# Fitting a minibinder to a Streptomyces kinase

The surface this binder covers is a largely helical stretch of a serine/threonine protein kinase from Streptomyces. Leucines, valines and alanines make much of it nonpolar, with loops and a few charged side chains around them. The target sequence may represent just one domain of the protein.

Target sequence: MGDTRLIQGRYRLLDLIGRGGMGEVWRARDESLGRQVAVKCLKPLDTQPDQSFTRVLRERFRREARVAAALQHRGVTVVHDFGESDGVLFLVMELLEGRNLSQLLEDNKHHPLAVPAVVEIADQVASALAYTHLQGIVHRDLKPANIMLLTDGTVKICDFGIARLGRDVTFTSRLTGTD

Starting binder sequence: MSISREELRELLAEIAEQAIEEMKNMSKEERKEYIKEFKEEIREILSKLGLEQNPEAIAFIEYLLINVIAQAASS

Predicted structure:
């Protein structure tokens, strides 16, 4: 993705807040609504000649983005919009202020979290997963880095409903160590 | 889910605290073996408590508990 500054004439990218194998996450401004959002720009498959998405992947992305946008649960990150700009698929979601669980666990390796705090996190994640499974939706990339702990104590699962495109590392493989 | 939210929290807390206490008196090698058995036991418990149809929740809870228990027992 080049520095487009303004995605689809609406989302102005401000700061990079995350980078991974699937792409980048930017803090951005929704110029239409005048609020800050998070924009995830998804990386095309490495093997595609022109670094673009196939028609199948585009259709899958649209379907899963619509599903994610329909989820309404305190433990699931809100998805506002999605689309494609200059061959890059993007997802617009609420901007969360907090720490991801991976970072929290690392910061506490010498000062372990108290049992009540761990149970609270587990409870909130289980509640969100129960809701989404009743909706027929599987995360497919659930890992500590996709779980945000907000300053008000709310725990939110990010990227829910969106399959990792093209280079998937499954939730089960990562947590069980069988990959 | 067949268990109440409160029951799940109580069970998770009991399991975590018991594991920490048991592991405090173990050698490094004994802890590794305990964690392997713990993984099997926690999966069975969560499955029997109605989480059988939610393997992602089971895997996440297992991962979180093991991480915290191992850190607490080593401190």
């Amino acid at each position: 993705m080049g520095d487009t500054r303004l995605i689809q004439g609406r989302y102005r990218l401000l700061d990079l807040i995350g980078r991974g194998g699937m792409g980048e996450v930017w803090r951005a401004r929704d110029e239409s609504l005048g609020r800050q959002v998070a924009v995830k720009c998804l990386k095309p498959l490495d093997t595609q000649p022109d670094q673009s998405f196939t028609r199948v992947l585009r259709e899958r992305f649209r379907r899963e983005a619509r599903v994610a946008a329909a989820l309404q649960h305190r433990g699931v990150t809100v998805v506002h919009d999605f689309g494609e700009s200059d061959g890059v698929l993007f997802l617009v979601m609420e901007l969360l202020e907090g720490r991801n669980l991976s970072q929290l666990l690392e910061d506490n390796k010498h000062h372990p979290l108290a049992v009540p705090a761990v149970v609270e996190i587990a409870d909130q994640v289980a509640s969100a997963l129960a809701y989404t499974h009743l909706q027929g939706i599987v995360h497919r990339d659930l890992k500590p880095a996709n779980i945000m702990l907000l300053t008000d104590g709310t725990v939110k699962i990010c990227d829910f409903g969106i399959a990792r495109l093209g280079r998937d590392v499954t939730f089960t493989s990562r947590l069980t160590g069988t990959d | 889910m067949s268990i109440s939210r409160e029951e799940l929290r109580e069970l998770l807390a009991e399991i975590a605290e018991q594991a920490i206490e048991e592991m405090k008196n173990m050698s490094k090698e004994e802890r590794k073996e305990y964690i392997k058995e713990f993984k099997e036991e926690i999966r069975e418990i969560l499955s029997k408590l109605g989480l059988e149809q939610n393997p992602e929740a089971i895997a996440f809870i297992e991962y979180l508990l093991i991480n915290v228990i191992a850190q607490a027992a080593s401190s």

Every structure and binding outcome here comes from prediction, and nothing has been measured.

The binder has 75 residues, so any residue numbered above 100 belongs to the target. At the start, its first helix lies against the target's Val115, Val119 and Asp123. Its third helix runs along a nonpolar strip, where Phe60 meets Val125, Leu142 and Ile147, Ile61 meets Ala126, and Leu64 meets Leu101, Leu105 and Val118.

In each round, a script makes one or two swaps in the working design, meaning the best design so far, and the variant is compared with it.

## Round 1: positions 52 and 72

With glycine in place of Glu52 and histidine in place of Ala72, the variant's predicted affinity for the target increases.

Position 52 lies in a binder loop and has no lasting contact with the target as either residue. Ala72, near the end of the third helix, only grazes the target's Pro112. Histidine rests against that proline and hydrogen-bonds to the backbone of Leu113. A ring with polar nitrogens plausibly suits a loop offering both a nonpolar face and exposed backbone. Since the swaps arrive together, neither can take sole credit, and both enter the working design.

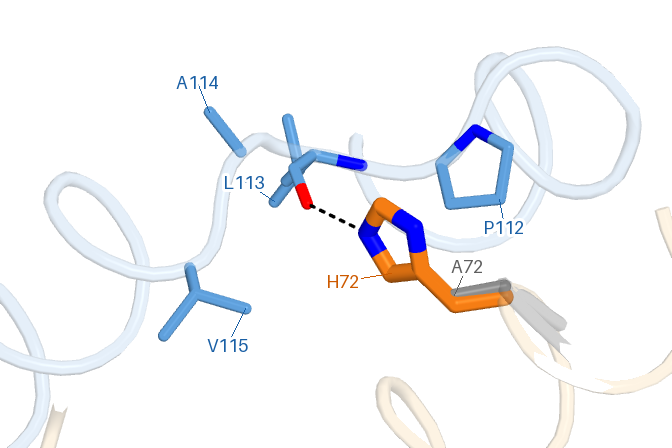
Histidine in place of Ala72 near Pro112, Leu113, Ala114 and Val115, with the old side chain gray, the new one orange and the target's residues blue. Throughout, dashed lines are the polar contacts of just the one model drawn; the text counts only contacts that most of the models share.

## Round 2: position 5

Binding with alanine in place of Arg5 is predicted to be about the same.

Arg5, on the first helix, forms a salt bridge with the target's Asp123 and a hydrogen bond to its backbone. Alanine hardly reaches that residue. The loss may cost little because the binder's Arg9 also pairs with Asp123. The working design keeps Arg5.

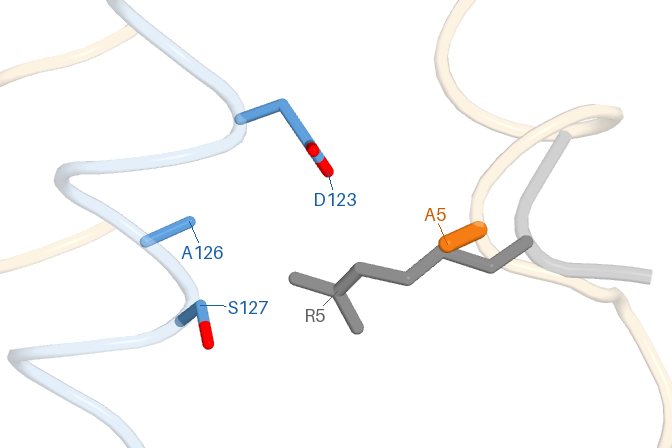
Alanine in place of Arg5, with the target's Asp123, Ala126 and Ser127.

## Round 3: positions 22 and 71

Applied to the working design, lysine in place of Glu22 and arginine in place of Gln71 are together roughly neutral for predicted binding.

Position 22, on the first helix, stays clear of the target. Gln71, on the third, lies against Pro112. The longer arginine keeps that contact, reaches Lys109 and hydrogen-bonds to the backbone of Leu105. Bringing a positive charge near a lysine could offset the added contact. Neither swap is kept.

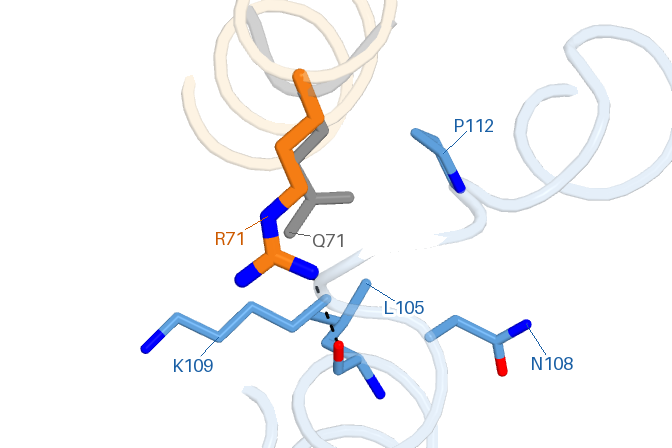
Arginine in place of Gln71, with the target's Leu105, Asn108, Lys109 and Pro112.

## Round 4: position 17

Next comes leucine in place of Glu17, and predicted binding holds about level.

Both side chains lean from the first helix onto the target's Val115. Leucine looks the more natural partner for valine, but glutamate has nonpolar carbons beneath its charged tip, and these may be all this contact needs. Glu17 stays.

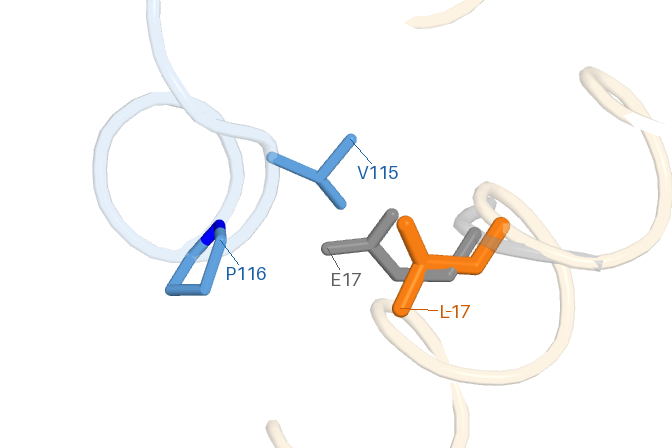
Leucine in place of Glu17, with the target's Val115 and Pro116.

## Round 5: position 65

With glutamate in place of Leu65, the variant's predicted affinity falls sharply.

Leu65, on the third helix, only brushes the target's Val118, yet the variant cannot be placed on the target with any confidence. So light a contact does not explain so large a loss. One possibility is that the leucine is buried between the binder's helices and the target, where a charge would lose its surrounding water and disturb the packing. Leu65 is retained.

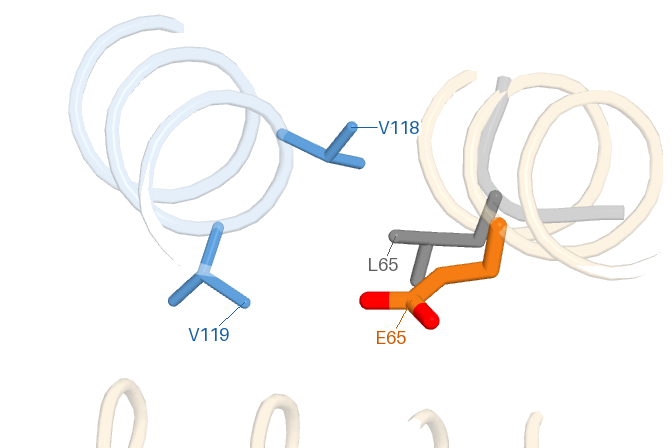
Glutamate in place of Leu65, with the target's Val118 and Val119.

## Round 6: position 75

Binding with aspartate in place of Ser75 is expected to be essentially unchanged.

This is the binder's C-terminal residue. Serine skims the target's Pro112, while aspartate makes no persistent contact. Chain ends are often mobile and wet, which may be why the charge is tolerated. The swap is not adopted.

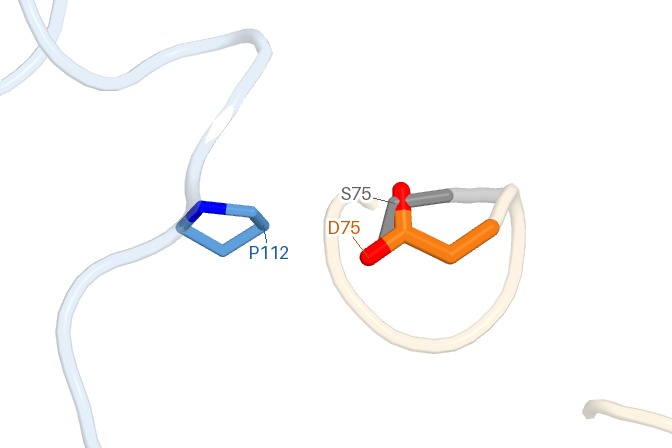
Aspartate in place of Ser75, with the target's Pro112.

## Round 7: position 56

Applied to the working design, isoleucine in place of Glu56 disfavors binding in the prediction.

From the start of the third helix, Glu56 hydrogen-bonds to the backbone of the target's His139 and Arg140 and lies against His139 and Leu142. Isoleucine touches Arg140 and Leu142 but has no side-chain atoms able to hydrogen-bond. The likely cost is leaving that loop's backbone without its polar partner. Elsewhere, Arg9 gains a salt bridge to Glu120, which does not rescue the variant. Glu56 stays.

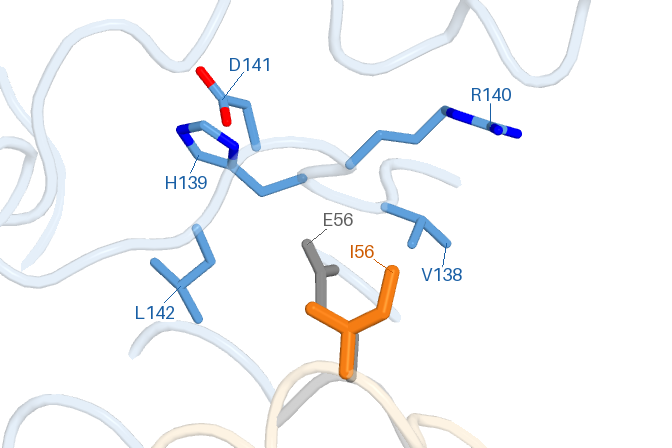
Isoleucine in place of Glu56, with the target's Val138, His139, Arg140, Asp141 and Leu142.

## Round 8: positions 5 and 68

Here the swaps are threonine in place of Arg5 and leucine in place of Val68, and predicted binding worsens.

Threonine gives up arginine's bonds to the target's Asp123, while Arg9 again picks up Glu120. On the third helix, Val68 sits against Val118. Leucine also reaches Val115, but the binder's Leu64 loses its contact with Leu105, so the larger side chain may be nudging the helix out of position. Because alanine was tolerated at position 5, suspicion falls on Leu68, though it is not tested alone. Both swaps are dropped.

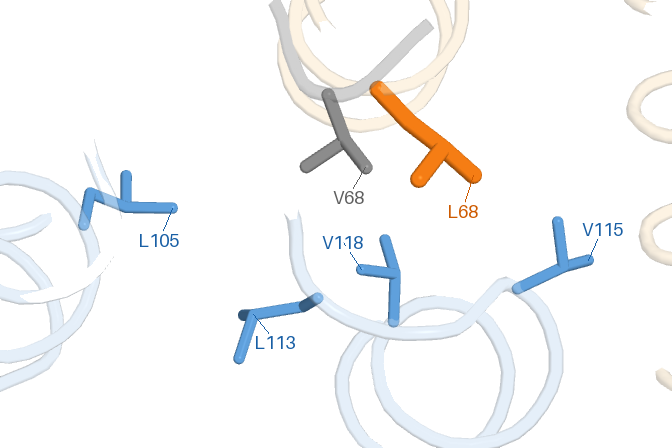
Leucine in place of Val68, with the target's Leu105, Leu113, Val115 and Val118.

## Round 9: positions 9 and 65

With alanine in place of Arg9 and lysine in place of Leu65, the variant's computed affinity drops steeply.

No reliable bound arrangement emerges, so we can reason only from what is removed. Arg9, on the first helix, lay against the target's Val119 and formed a salt bridge with Asp123, and alanine has neither its reach nor its charge. Position 65 again exchanges a nonpolar side chain near Val118 for a charged one. That echoes round 5, but the two effects cannot be separated here. Neither swap goes forward.

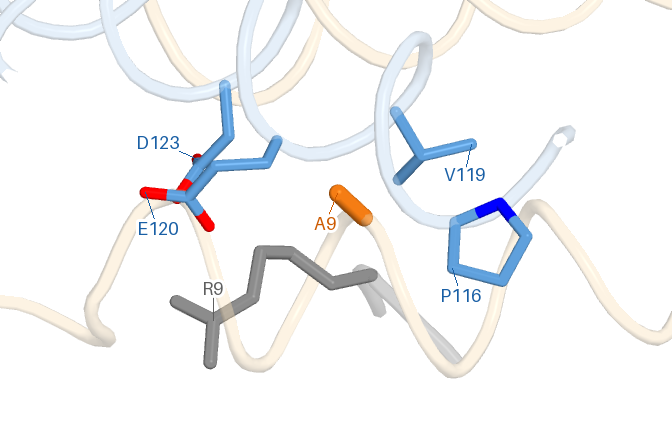
Alanine in place of Arg9, with the variant laid onto the earlier design's pose beside the target's Pro116, Val119, Glu120 and Asp123.

## Round 10: position 13

Binding with tryptophan in place of Ala13 is predicted to be much the same.

Ala13, on the first helix, is in faint contact with the target's Val115 and Val119. Tryptophan spreads over Val115 and Pro116. There is room for the ring, but it may simply lie on an open surface, burying too little to help. Ala13 stays.

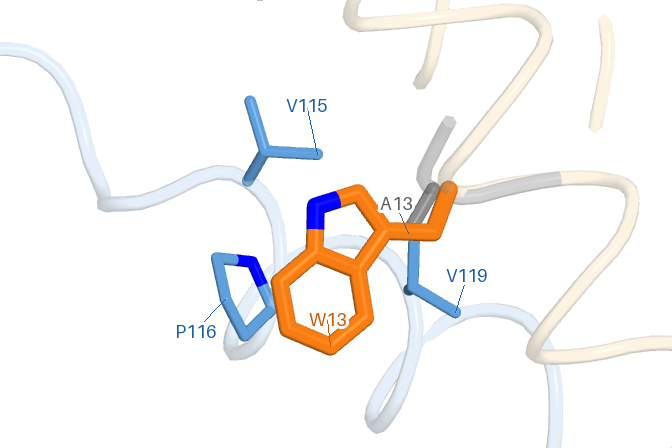
Tryptophan in place of Ala13, with the target's Val115, Pro116 and Val119.

## Round 11: position 9

Applied to the working design, lysine in place of Arg9 favors binding in the prediction.

Lysine preserves the packing against the target's Val119 and the salt bridge to Asp123, and adds a bridge to Glu120. Its flexible carbon chain can cover the valine while its compact charge sits between the acids. Arginine also reached Glu120 in rounds 7 and 8, where other swaps confound the comparison, so the inference is that lysine serves both acids more readily. Lys9 joins the working design.

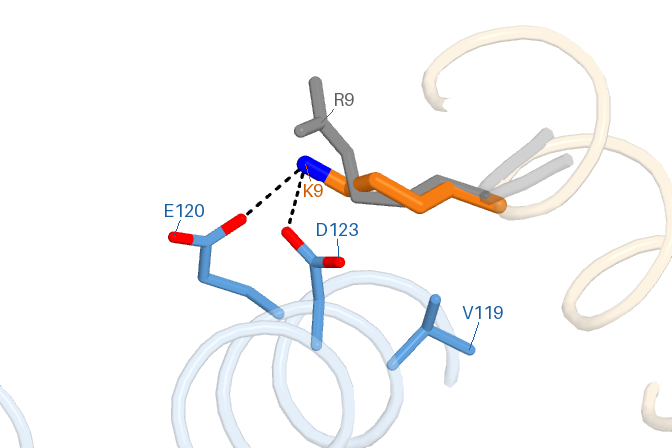
Lysine in place of Arg9, with the target's Val119, Glu120 and Asp123.

## Round 12: position 40

We turn to lysine in place of Glu40, and modelled binding stays about where it was.

Position 40 is on the second helix, and neither residue engages the target. Arg5 loses its hydrogen bond to the backbone of Asp123 with no evident penalty, consistent with round 2. The charge reversal is not kept.

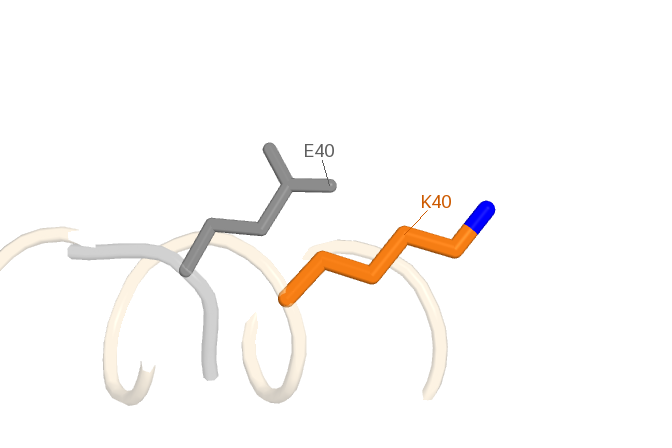
Lysine in place of Glu40, with no target residue close enough to be drawn.

## Round 13: positions 5 and 53

With tyrosine in place of Arg5 and glutamate in place of Gln53, the variant's predicted affinity is broadly maintained.

Tyrosine lies against the target's Asp123 and hydrogen-bonds to it, replacing the salt bridge with an uncharged interaction. Loop position 53 is only just in contact with His133 either way, and Gln71 gains a hydrogen bond to the backbone of Leu105. Position 5 again appears not to need a charge. The working design is unchanged.

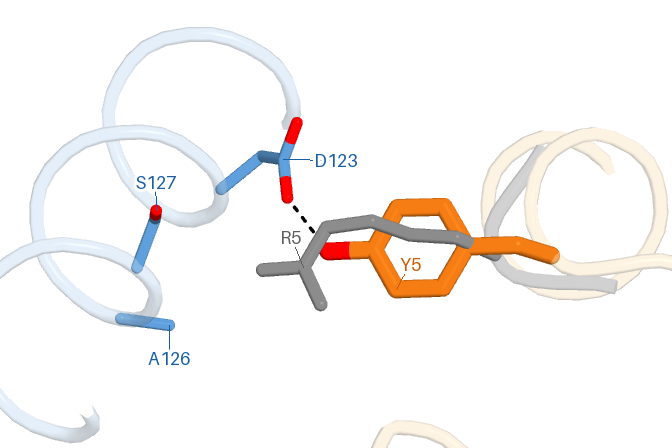
Tyrosine in place of Arg5, with the target's Asp123, Ala126 and Ser127.

## Round 14: position 67

Binding with tyrosine in place of Asn67 is predicted to be stronger.

The small, polar Asn67 on the third helix scarcely meets the target's Leu105. Tyrosine settles against it, and covering this leucine with an aromatic ring plausibly extends the nonpolar patch around the binder's Leu64. Elsewhere, Gln53 gains a backbone hydrogen bond to His133 and Ala16 loses contact with Val115, so a small shift of the binder may contribute too. Tyr67 is carried forward.

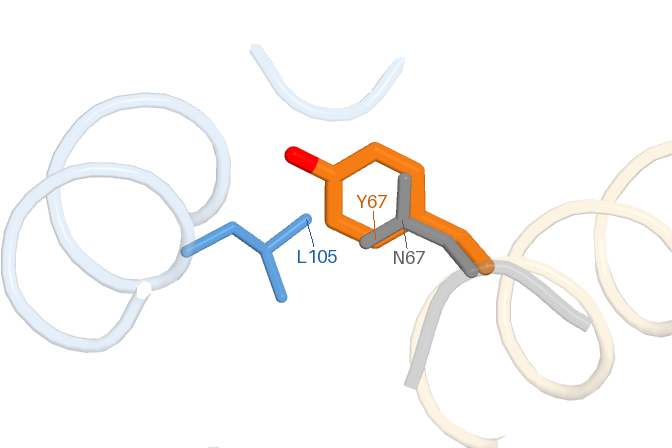
Tyrosine in place of Asn67, with the target's Leu105.

## Round 15: position 59

Applied to the working design, aspartate in place of Ala59 is computed to weaken binding.

Ala59 touched the target's Leu175 in the starting design, but now neither it nor the aspartate has a stable contact, so the contacts offer no explanation. Aspartate is a poorer helix former than alanine and sits about a turn from the binder's Glu56 and Glu62, so it might unsettle the third helix. Ala59 stays.

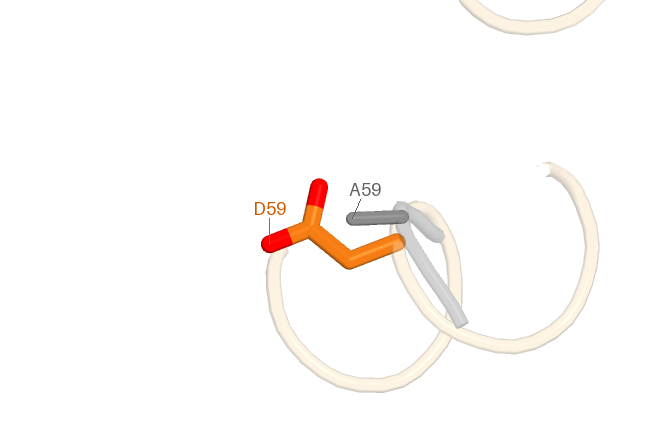
Aspartate in place of Ala59, with no target residue close enough to be drawn.

## Round 16: positions 57 and 63

The swaps here are proline in place of Ala57 and phenylalanine in place of Tyr63, and predicted binding declines.

Both lie on the third helix. Proline keeps alanine's contact with the target's Leu129 and adds His133, while phenylalanine rests on Pro144 as tyrosine did. Arg5 now packs against Asp123. In the preceding binder loop, Gln53 loses its backbone hydrogen bond to His133, and Asn54 trades its bond to the backbone of Leu129 for one to His133. Rigid proline may be reshaping that loop, though the loss of tyrosine's hydroxyl could also matter. Neither swap is kept.

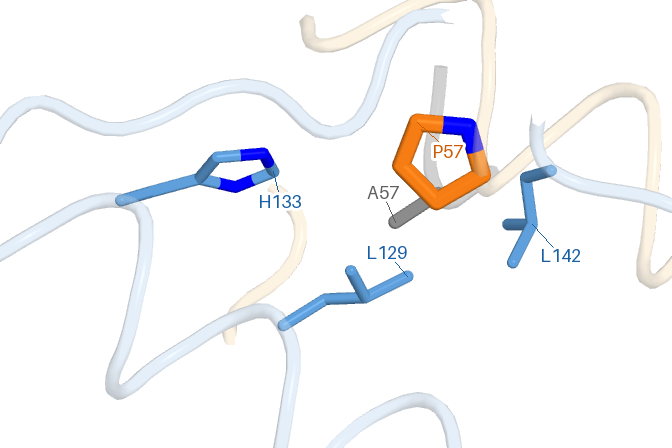
Proline in place of Ala57, with the target's Leu129, His133 and Leu142.

## The resulting design

The best design overall is the one from round 14, which differs from the start by Lys9, Gly52, Tyr67 and His72. Its predicted binding is far better than the starting binder's, and its interface is modelled with confidence.

Final binder sequence: MSISREELKELLAEIAEQAIEEMKNMSKEERKEYIKEFKEEIREILSKLGLGQNPEAIAFIEYLLIYVIAQHASS

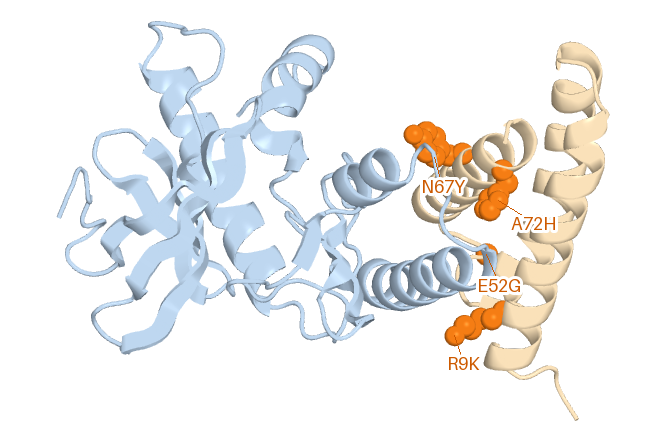
The whole final complex, with the target pale blue, the binder pale orange and the side chains that differ from the start shown as orange spheres.

## What this target wants from a binder

The predictions favor a nonpolar face on the binder's third helix. Phe60 sits among the target's Val125, Leu142, Pro144 and Ile147, Ile61 covers Ala122 and Ala126, and Leu64 meets Leu101, Leu105 and Val118. These positions are never swapped, so their importance is inferred from the structure, as is that of Leu12 on Val119. An aromatic ring at 67 improves predicted binding, apparently by covering Leu105.

Around this core, the predictions favor well-placed polar groups: lysine at 9 for Glu120 and Asp123, and histidine at 72 for Pro112 and the Leu113 backbone, although His72 is tested only with Gly52. Glutamate is preferred to isoleucine at 56, even though its backbone hydrogen bonds are not among the final model's contacts. Positions 5, 13, 17, 22, 40, 53, 71 and 75 tolerate the swaps tried in the neutral rounds, where extra contact brings no clear predicted gain.

Above all, the predictions argue for keeping Leu65 and avoiding a charge there. They also disfavor aspartate at 59 and, less certainly because each came with a second swap, leucine at 68 and proline at 57.